# Mutating a nanobody against a Virgibacillus glyoxalase superfamily protein

The target is a glyoxalase/bleomycin resistance protein/dioxygenase superfamily protein from Virgibacillus.

Target sequence: MAFYYEKLDHVQLTAPKDEEQTAKAIYVHVLGFKEMNKPENLQKNGGIWLQSGDVHIHICVEEPFVPARKAHPAIYVKHLDELKQYLQDHDVAYLEDERWPNYKRFYVSDPFGNRLEFLEKS

Starting nanobody, numbered sequentially along its chain: QVQLQESGGGLVQPGGSLRLSCAASGTFDINYYQGWYRQAPGKERELVASIFGKSLTVYAESVEGRFTISRDNVKNTLYLQMNSLKPEDTAMYYCRDGKTQSWGQGTQVTVSS

Modelled complex:
Amino acid sequence: MAFYYEKLDHVQLTAPKDEEQTAKAIYVHVLGFKEMNKPENLQKNGGIWLQSGDVHIHICVEEPFVPARKAHPAIYVKHLDELKQYLQDHDVAYLEDERWPNYKRFYVSDPFGNRLEFLEKS
Amino acid sequence: QVQLQESGGGLVQPGGSLRLSCAASGTFDINYYQGWYRQAPGKERELVASIFGKSLTVYAESVEGRFTISRDNVKNTLYLQMNSLKPEDTAMYYCRDGKTQSWGQGTQVTVSS
Repeated sequence: MAFYYEKLDHVQLTAPKDEEQTAKAIYVHVLGFKEMNKPENLQKNGGIWLQSGDVHIHICVEEPFVPARKAHPAIYVKHLDELKQYLQDHDVAYLEDERWPNYKRFYVSDPFGNRLEFLEKS
Repeated sequence: QVQLQESGGGLVQPGGSLRLSCAASGTFDINYYQGWYRQAPGKERELVASIFGKSLTVYAESVEGRFTISRDNVKNTLYLQMNSLKPEDTAMYYCRDGKTQSWGQGTQVTVSS
């Protein structure tokens, strides 16, 4: 083939209209993502773009809003146990899952019910 | 669906205080956000404050330090304590449950000298 897939560029999640500050409470102020500038022609649509290293999350407005039941991003984290302790220190709930051999992982729900998976090889 | 009923609005002088209440017909799920929003005539509805989990709160810049959101899980009630009120706080105030995306009917707050 004359093309190849290089990387996942970003993941899109959705949120209700006018909840950008609610999203920042967990993604920016707890999880440590940076808010990125959106192109000017997209700013009126609401939402926020988030980045941490090569991890890019776009939160877009959806109306009516319904969180996905199962679909979610999985984010590989170096020093996952440190993230777990950090979430505990900030009173952020997580749900551990040990069903995948040779991986540590847990889930976090954002304020809208979007699921995030964080994982690391054991 | 949850039903939401706001109360506690009224007419108050600048510098005064009000406490808004939002009574829910069922339990607020702390795994979702709940919040207070306001809309002044001719303006868009805006977030005033929201709460998520045990203690994660966010406030609009214009109200930070003056307003406090809280939730009483025993009474199924969301509160907004509003201190040092200003004329620009005049608006219809709405409660929202993030899990059900439900809105209350609103309660009017008027700050006038």

Every structure and binding outcome here is a computed prediction, with nothing measured.

## Step 1: Ser55

Asparagine in place of Ser55, in the binder's CDR2, is predicted to leave binding about the same. Neither small polar side chain makes lasting contact with the target. Nearby, the binder's Leu56 and Val58 gain contact with target Ala25, to no evident benefit. The starting nanobody remains the parent sequence.

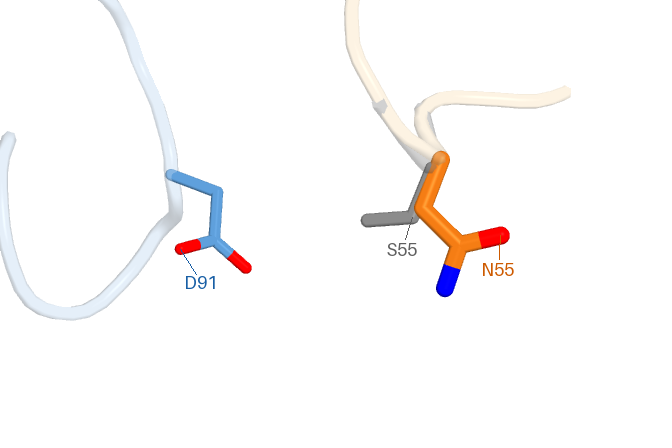
Asparagine in place of Ser55, with target Asp91; in the close-ups, old side chains are gray, new ones orange and target residues blue. These views use one predicted model apiece and draw its polar contacts as dashes; a bond that most other predictions lack is treated as absent in the text.

## Step 2: Val58

With threonine in place of Val58 in CDR2, predicted binding hardly changes. Valine rests against Gln21 on a target helix, whereas the similarly sized but more polar threonine only grazes Gln21, Thr22 and Ala25. The binder's Leu56 picks up target Ala25 and Ile26, while its Tyr33 loses target Pro16. These shifts may cancel, and valine stays.

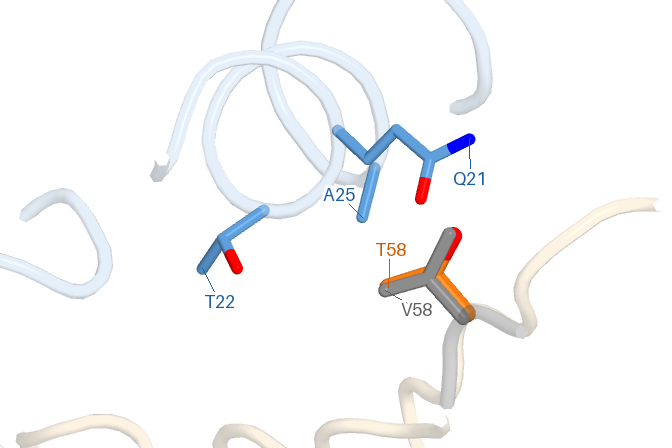
Threonine in place of Val58, with target Gln21, Thr22 and Ala25.

## Step 3: Asn31, Tyr32 and Tyr59

Glycine in place of Asn31 and lysine in place of Tyr32 in CDR1, with arginine in place of Tyr59 in CDR2, are predicted to weaken binding greatly. The contacts explain little. Position 31 still skims target Asp110 and Pro111, position 32 still lies against target Phe112 and Gly113, and position 59 loses only a faint touch on target Gln21. Lysine may be a poorer partner for phenylalanine than a ring is, but the mutations cannot be judged separately. All are discarded.

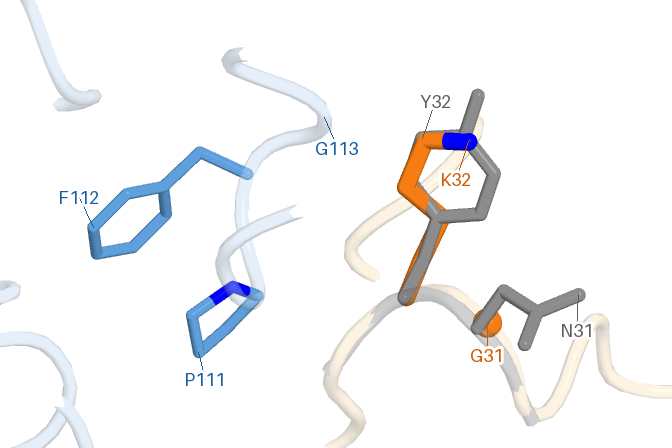
Lysine in place of Tyr32 and glycine in place of Asn31, with target Pro111, Phe112 and Gly113.

## Step 4: Asn31, Tyr32 and Tyr33

A CDR1 with phenylalanine in place of Asn31, methionine in place of Tyr32 and tryptophan in place of Tyr33 is predicted to bind much worse. No reliable binding position emerges, so the new contacts are unknown. In the parent sequence, which stands, Tyr33 nestles among target Pro16, Glu19, Thr22, Pro111 and Phe112 and hydrogen-bonds to Glu19. Tryptophan is larger and lacks the hydroxyl, making it a plausible but unproven cause.

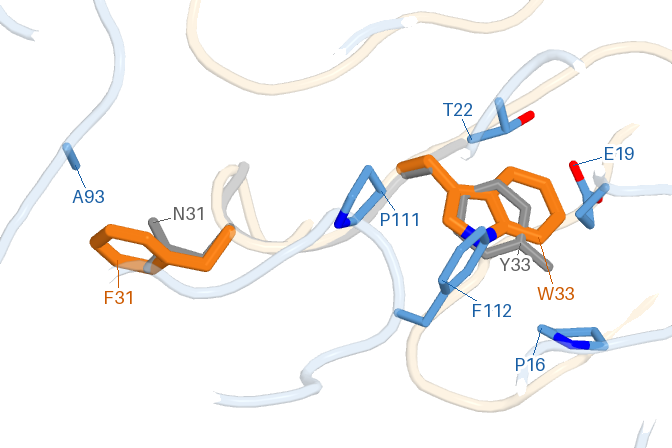
Tryptophan in place of Tyr33 and phenylalanine in place of Asn31, overlaid on the parent's pose, with target Glu19, Pro111 and Phe112.

## Step 5: Gln101

Tyrosine in place of Gln101, in CDR3, is predicted to weaken binding sharply. Glutamine only brushes the target's loop residues Pro16 and Phe65, while tyrosine presses against both, so closer contact is no guarantee of improvement. The binder's Tyr33 loses Pro16, but that also happens in step 2 without apparent cost. The contacts leave the drop unexplained, and glutamine is kept.

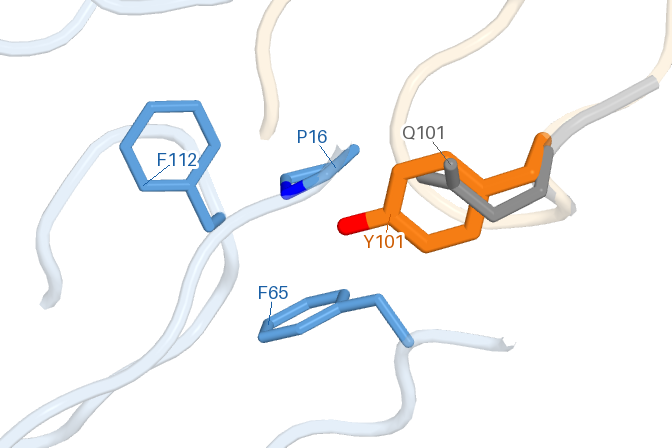
Tyrosine in place of Gln101, with target Pro16, Phe65 and Phe112.

## Step 6: Ser50, Val58 and Arg96

This step puts glycine in place of Ser50 and proline in place of Val58 in CDR2, and tyrosine in place of Arg96 in CDR3; the variant is predicted to bind far worse. Its placement on the target is uncertain. Glycine cannot supply serine's hydrogen bond to target Thr22, tyrosine cannot replace arginine's salt bridge with target Glu19, and proline constrains the backbone beside target Gln21. Any of these could matter, and none is adopted.

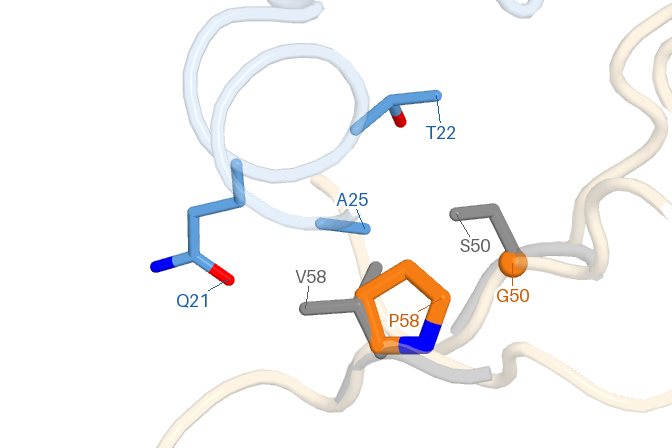
Proline in place of Val58 and glycine in place of Ser50, overlaid on the parent's pose, with target Gln21, Thr22 and Ala25.

## Step 7: Tyr33

On its own, asparagine in place of Tyr33 in CDR1 is predicted to bind much worse. It keeps target Thr22 and Pro111, including the backbone-to-backbone hydrogen bond with Pro111, but loses Pro16, Phe112 and the hydrogen bond to Glu19.

The surroundings shift too. The binder's Tyr37 stops packing against target Glu19, its Ser50 loses the bond to target Thr22, and its Lys54 leaves target Asp91. New contacts, including a hydrogen bond from binder Ser55 to Asp91, do not compensate. Tyrosine is retained, probably because its ring fills this space while its hydroxyl reaches the carboxylate.

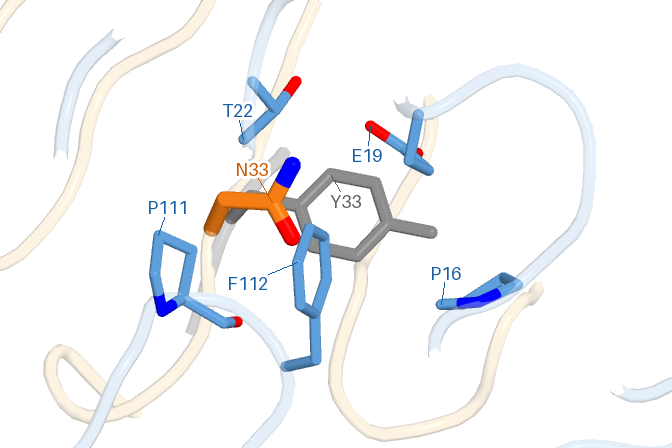
Asparagine in place of Tyr33, with target Pro16, Glu19, Thr22, Pro111 and Phe112.

## Step 8: Tyr33, Phe52 and Ser55

Leucine in place of Tyr33 in CDR1, joined by tryptophan in place of Phe52 and proline in place of Ser55 in CDR2, is predicted to weaken binding severely. The complex cannot be modelled with confidence. Leucine has no hydroxyl for target Glu19, and tryptophan might crowd the space phenylalanine occupies against target Ile26, Asp110 and Pro111. Step 7 suggests that losing Tyr33 could be enough. The parent sequence is unchanged.

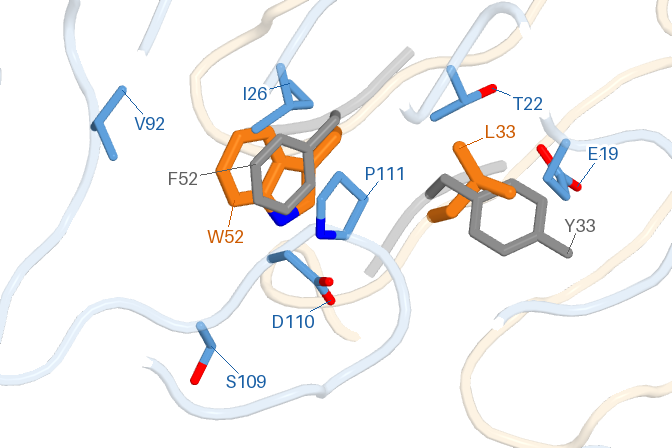
Leucine in place of Tyr33 and tryptophan in place of Phe52, with target Glu19, Ile26, Asp110 and Pro111.

## Step 9: Gln101

With alanine in place of Gln101 in CDR3, the nanobody is predicted to bind far worse. Glutamine's light touch on target Pro16 and Phe65 disappears, and the binder's Tyr33 again loses Pro16. Since both a larger and a smaller residue fare badly, glutamine may contribute a shape or polarity that its sparse contacts do not reveal. It stays.

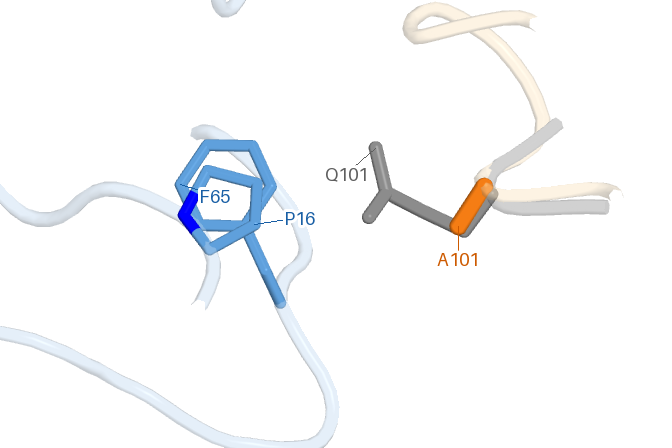
Alanine in place of Gln101, with target Pro16 and Phe65.

## Step 10: Tyr32, Phe52 and Tyr59

Glutamate in place of Tyr32 in CDR1, with tyrosine in place of Phe52 and histidine in place of Tyr59 in CDR2, is predicted to weaken binding greatly. No dependable arrangement of the complex is found. On the parent's geometry, glutamate would set a charge against target Phe112, and tyrosine would bring a hydroxyl toward the largely nonpolar patch at target Ile26 and Pro111. Neither possibility is tested alone, and the set is dropped.

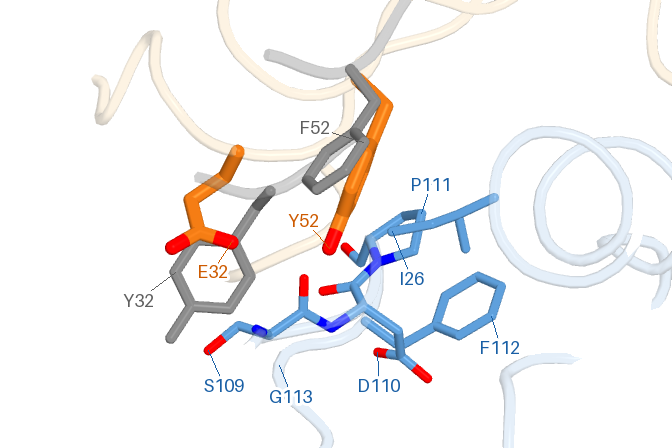
Tyrosine in place of Phe52 and glutamate in place of Tyr32, overlaid on the parent's pose, with target Ile26, Pro111 and Phe112.

## Step 11: Val58

Alanine in place of Val58 in CDR2 is predicted to strengthen binding. Both residues sit against target Gln21, so no new contact accounts for the gain. A lone methyl group may fit beside the helix more comfortably than a branched side chain, consistent with threonine offering no advantage in step 2. This variant becomes the parent sequence.

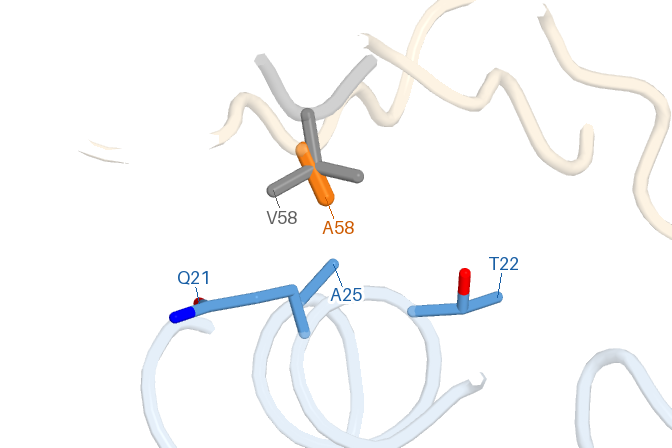
Alanine in place of Val58, with target Gln21, Thr22 and Ala25.

## Step 12: Ser55, Leu56 and Thr57

A CDR2 carrying aspartate in place of Ser55, serine in place of Leu56 and tyrosine in place of Thr57 is predicted to bind worse. Position 55 loses a marginal contact with target Asp91, whose charge could repel aspartate. Serine gives up leucine's hydrophobic contact with target Val30, and tyrosine, like threonine, merely grazes target Ala25. The binder's Phe52 trades target Asp110 for Thr22 and Ala25. Lost packing at position 56 may contribute, though it is not isolated. None of these mutations is kept.

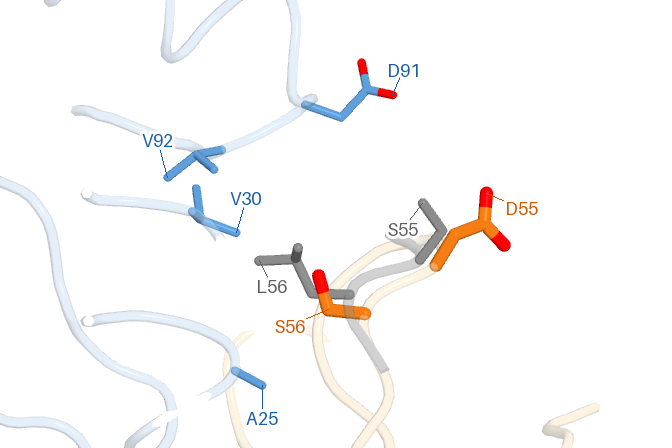
Serine in place of Leu56 and aspartate in place of Ser55, with target Ala25, Val30 and Asp91.

## Step 13: Tyr32, Leu56 and Tyr59

With phenylalanine in place of Tyr32 in CDR1, plus isoleucine in place of Leu56 and aspartate in place of Tyr59 in CDR2, the nanobody is predicted to bind better. In this parent, Tyr32 contacts only target Phe112; phenylalanine also reaches Pro67 and Gly113. Isoleucine keeps target Val30 and adds Ala25, while position 59 still only skims target Gln21. The binder's Gln101 also settles against target Phe65. Broader nonpolar packing is a plausible explanation, but the credit belongs to the group, which joins Ala58 in the parent sequence.

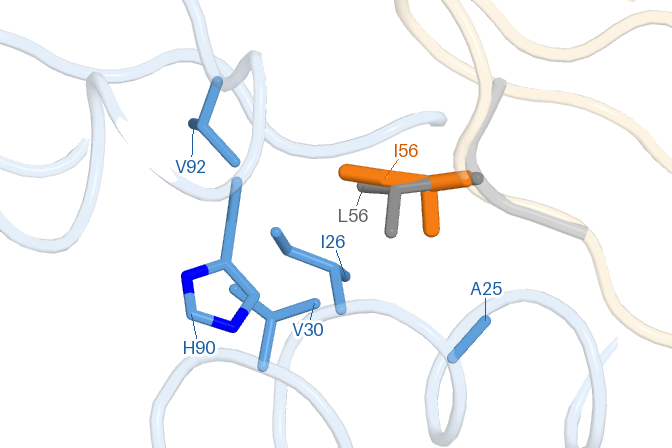
Isoleucine in place of Leu56, with target Ala25, Ile26 and Val30.

## Step 14: Lys54

Arginine in place of Lys54 in CDR2 is predicted to bind about as well as the parent sequence. Lysine lies against target Asp91, whereas arginine forms a salt bridge with it. Another bridge appears between binder Glu44 and target Lys17. Charge pairs on loops may gain little over their interactions with water, which could explain the flat result. Lysine remains.

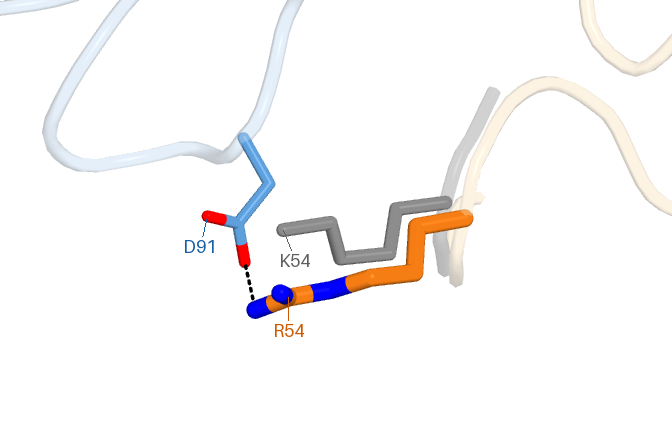
Arginine in place of Lys54, with target Asp91.

## Step 15: Tyr33, Ser50 and Asp59

Methionine in place of Tyr33 in CDR1, together with histidine in place of Ser50 and histidine in place of Asp59 in CDR2, is predicted to weaken binding drastically. The binder finds no well-defined position. Methionine cannot reproduce tyrosine's hydrogen bond to target Glu19, and histidine may be too bulky where serine bonds to target Thr22. The result fits the other Tyr33 replacements without singling out a cause, and the parent sequence carries on.

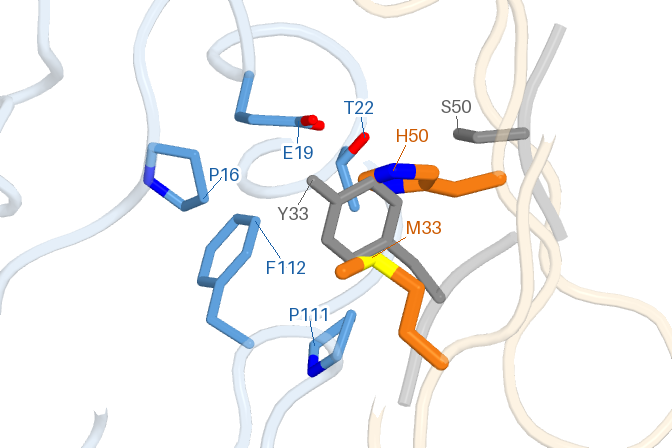
Methionine in place of Tyr33 and histidine in place of Ser50, with target Glu19, Thr22 and Pro111.

## Step 16: Gln101

Histidine in place of Gln101 in CDR3 is predicted to bind much worse. Glutamine now rests against target Pro16 and Phe65, while histidine only brushes Phe65. The binder's Phe32 loses target Gly113, and a salt bridge from binder Glu44 to target Lys17 does not make up the difference. Glutamine is kept; its flexible, amide-tipped side chain may fit in a way that neither rings nor alanine can.

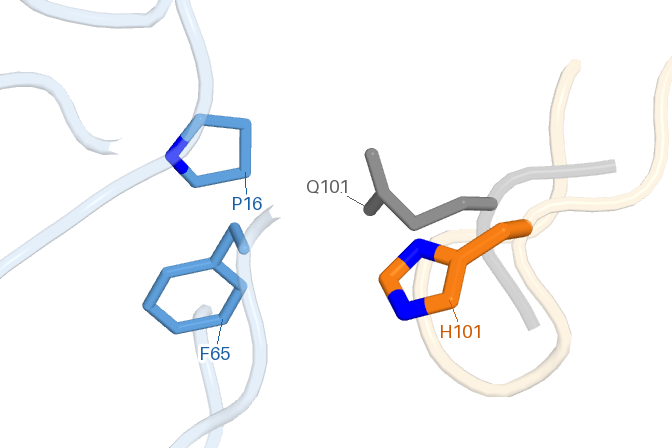
Histidine in place of Gln101, with target Pro16 and Phe65.

## Step 17: Gly53

Glutamine in place of Gly53 in CDR2 is predicted to strengthen binding. Glycine has no persistent target contact, whereas glutamine lies against Ala93 on a target loop and hydrogen-bonds to its backbone. The binder's Ile56 also gains target Ile26. The longer side chain probably helps by reaching an unused polar partner, and the mutation is carried forward.

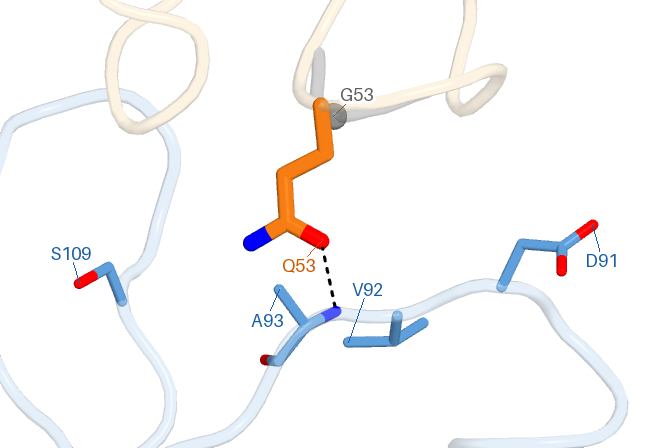
Glutamine in place of Gly53, with target Asp91, Val92 and Ala93.

## The final design

The best design overall combines Phe32, Gln53, Ile56, Ala58 and Asp59. It is predicted to bind far better than the starting nanobody, and its interface is modelled with confidence.

Final sequence: QVQLQESGGGLVQPGGSLRLSCAASGTFDINFYQGWYRQAPGKERELVASIFQKSITADAESVEGRFTISRDNVKNTLYLQMNSLKPEDTAMYYCRDGKTQSWGQGTQVTVSS

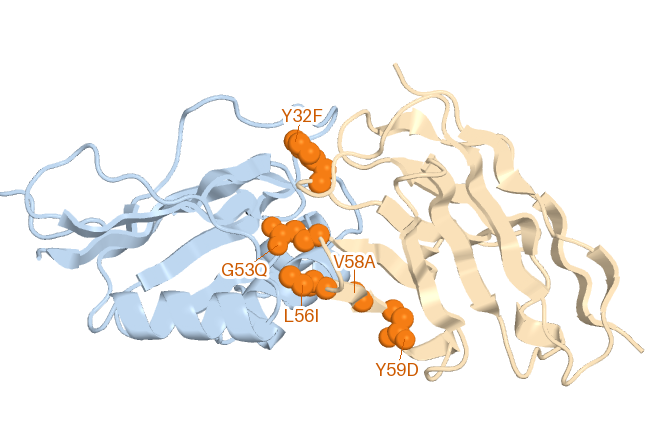
The final complex, with the target pale blue, the binder pale orange and side chains that differ from the start as orange spheres.

## What this target wants from a binder

The predictions favor a core built around binder Tyr33, with its ring among target Pro16, Thr22, Pro111 and Phe112 and a hydrogen bond to target Glu19. The binder's Tyr37, in the framework, and Arg96 also engage Glu19, while its Ser50 bonds to target Thr22 and its Phe52 covers target Ile26 and Pro111. These supporting residues are never mutated alone, so their individual importance is less certain.

Around that core, the predictions favor a small residue at binder position 58 against target Gln21, glutamine at 53 to reach the backbone of target Ala93, and glutamine at 101 beside target Pro16 and Phe65. Nonpolar side chains appear to suit position 32, against target Phe112, and position 56, against target Ala25 and Ile26, although Phe32 and Ile56 are tested only together with Asp59.

The predictions argue against replacing Tyr33 or Gln101 and, more tentatively, against a charge at position 32 or a small polar residue at 56. Extra contact alone is a poor guide: a salt bridge to target Asp91 leaves predicted binding about level, and a closely packed tyrosine at position 101 greatly weakens it.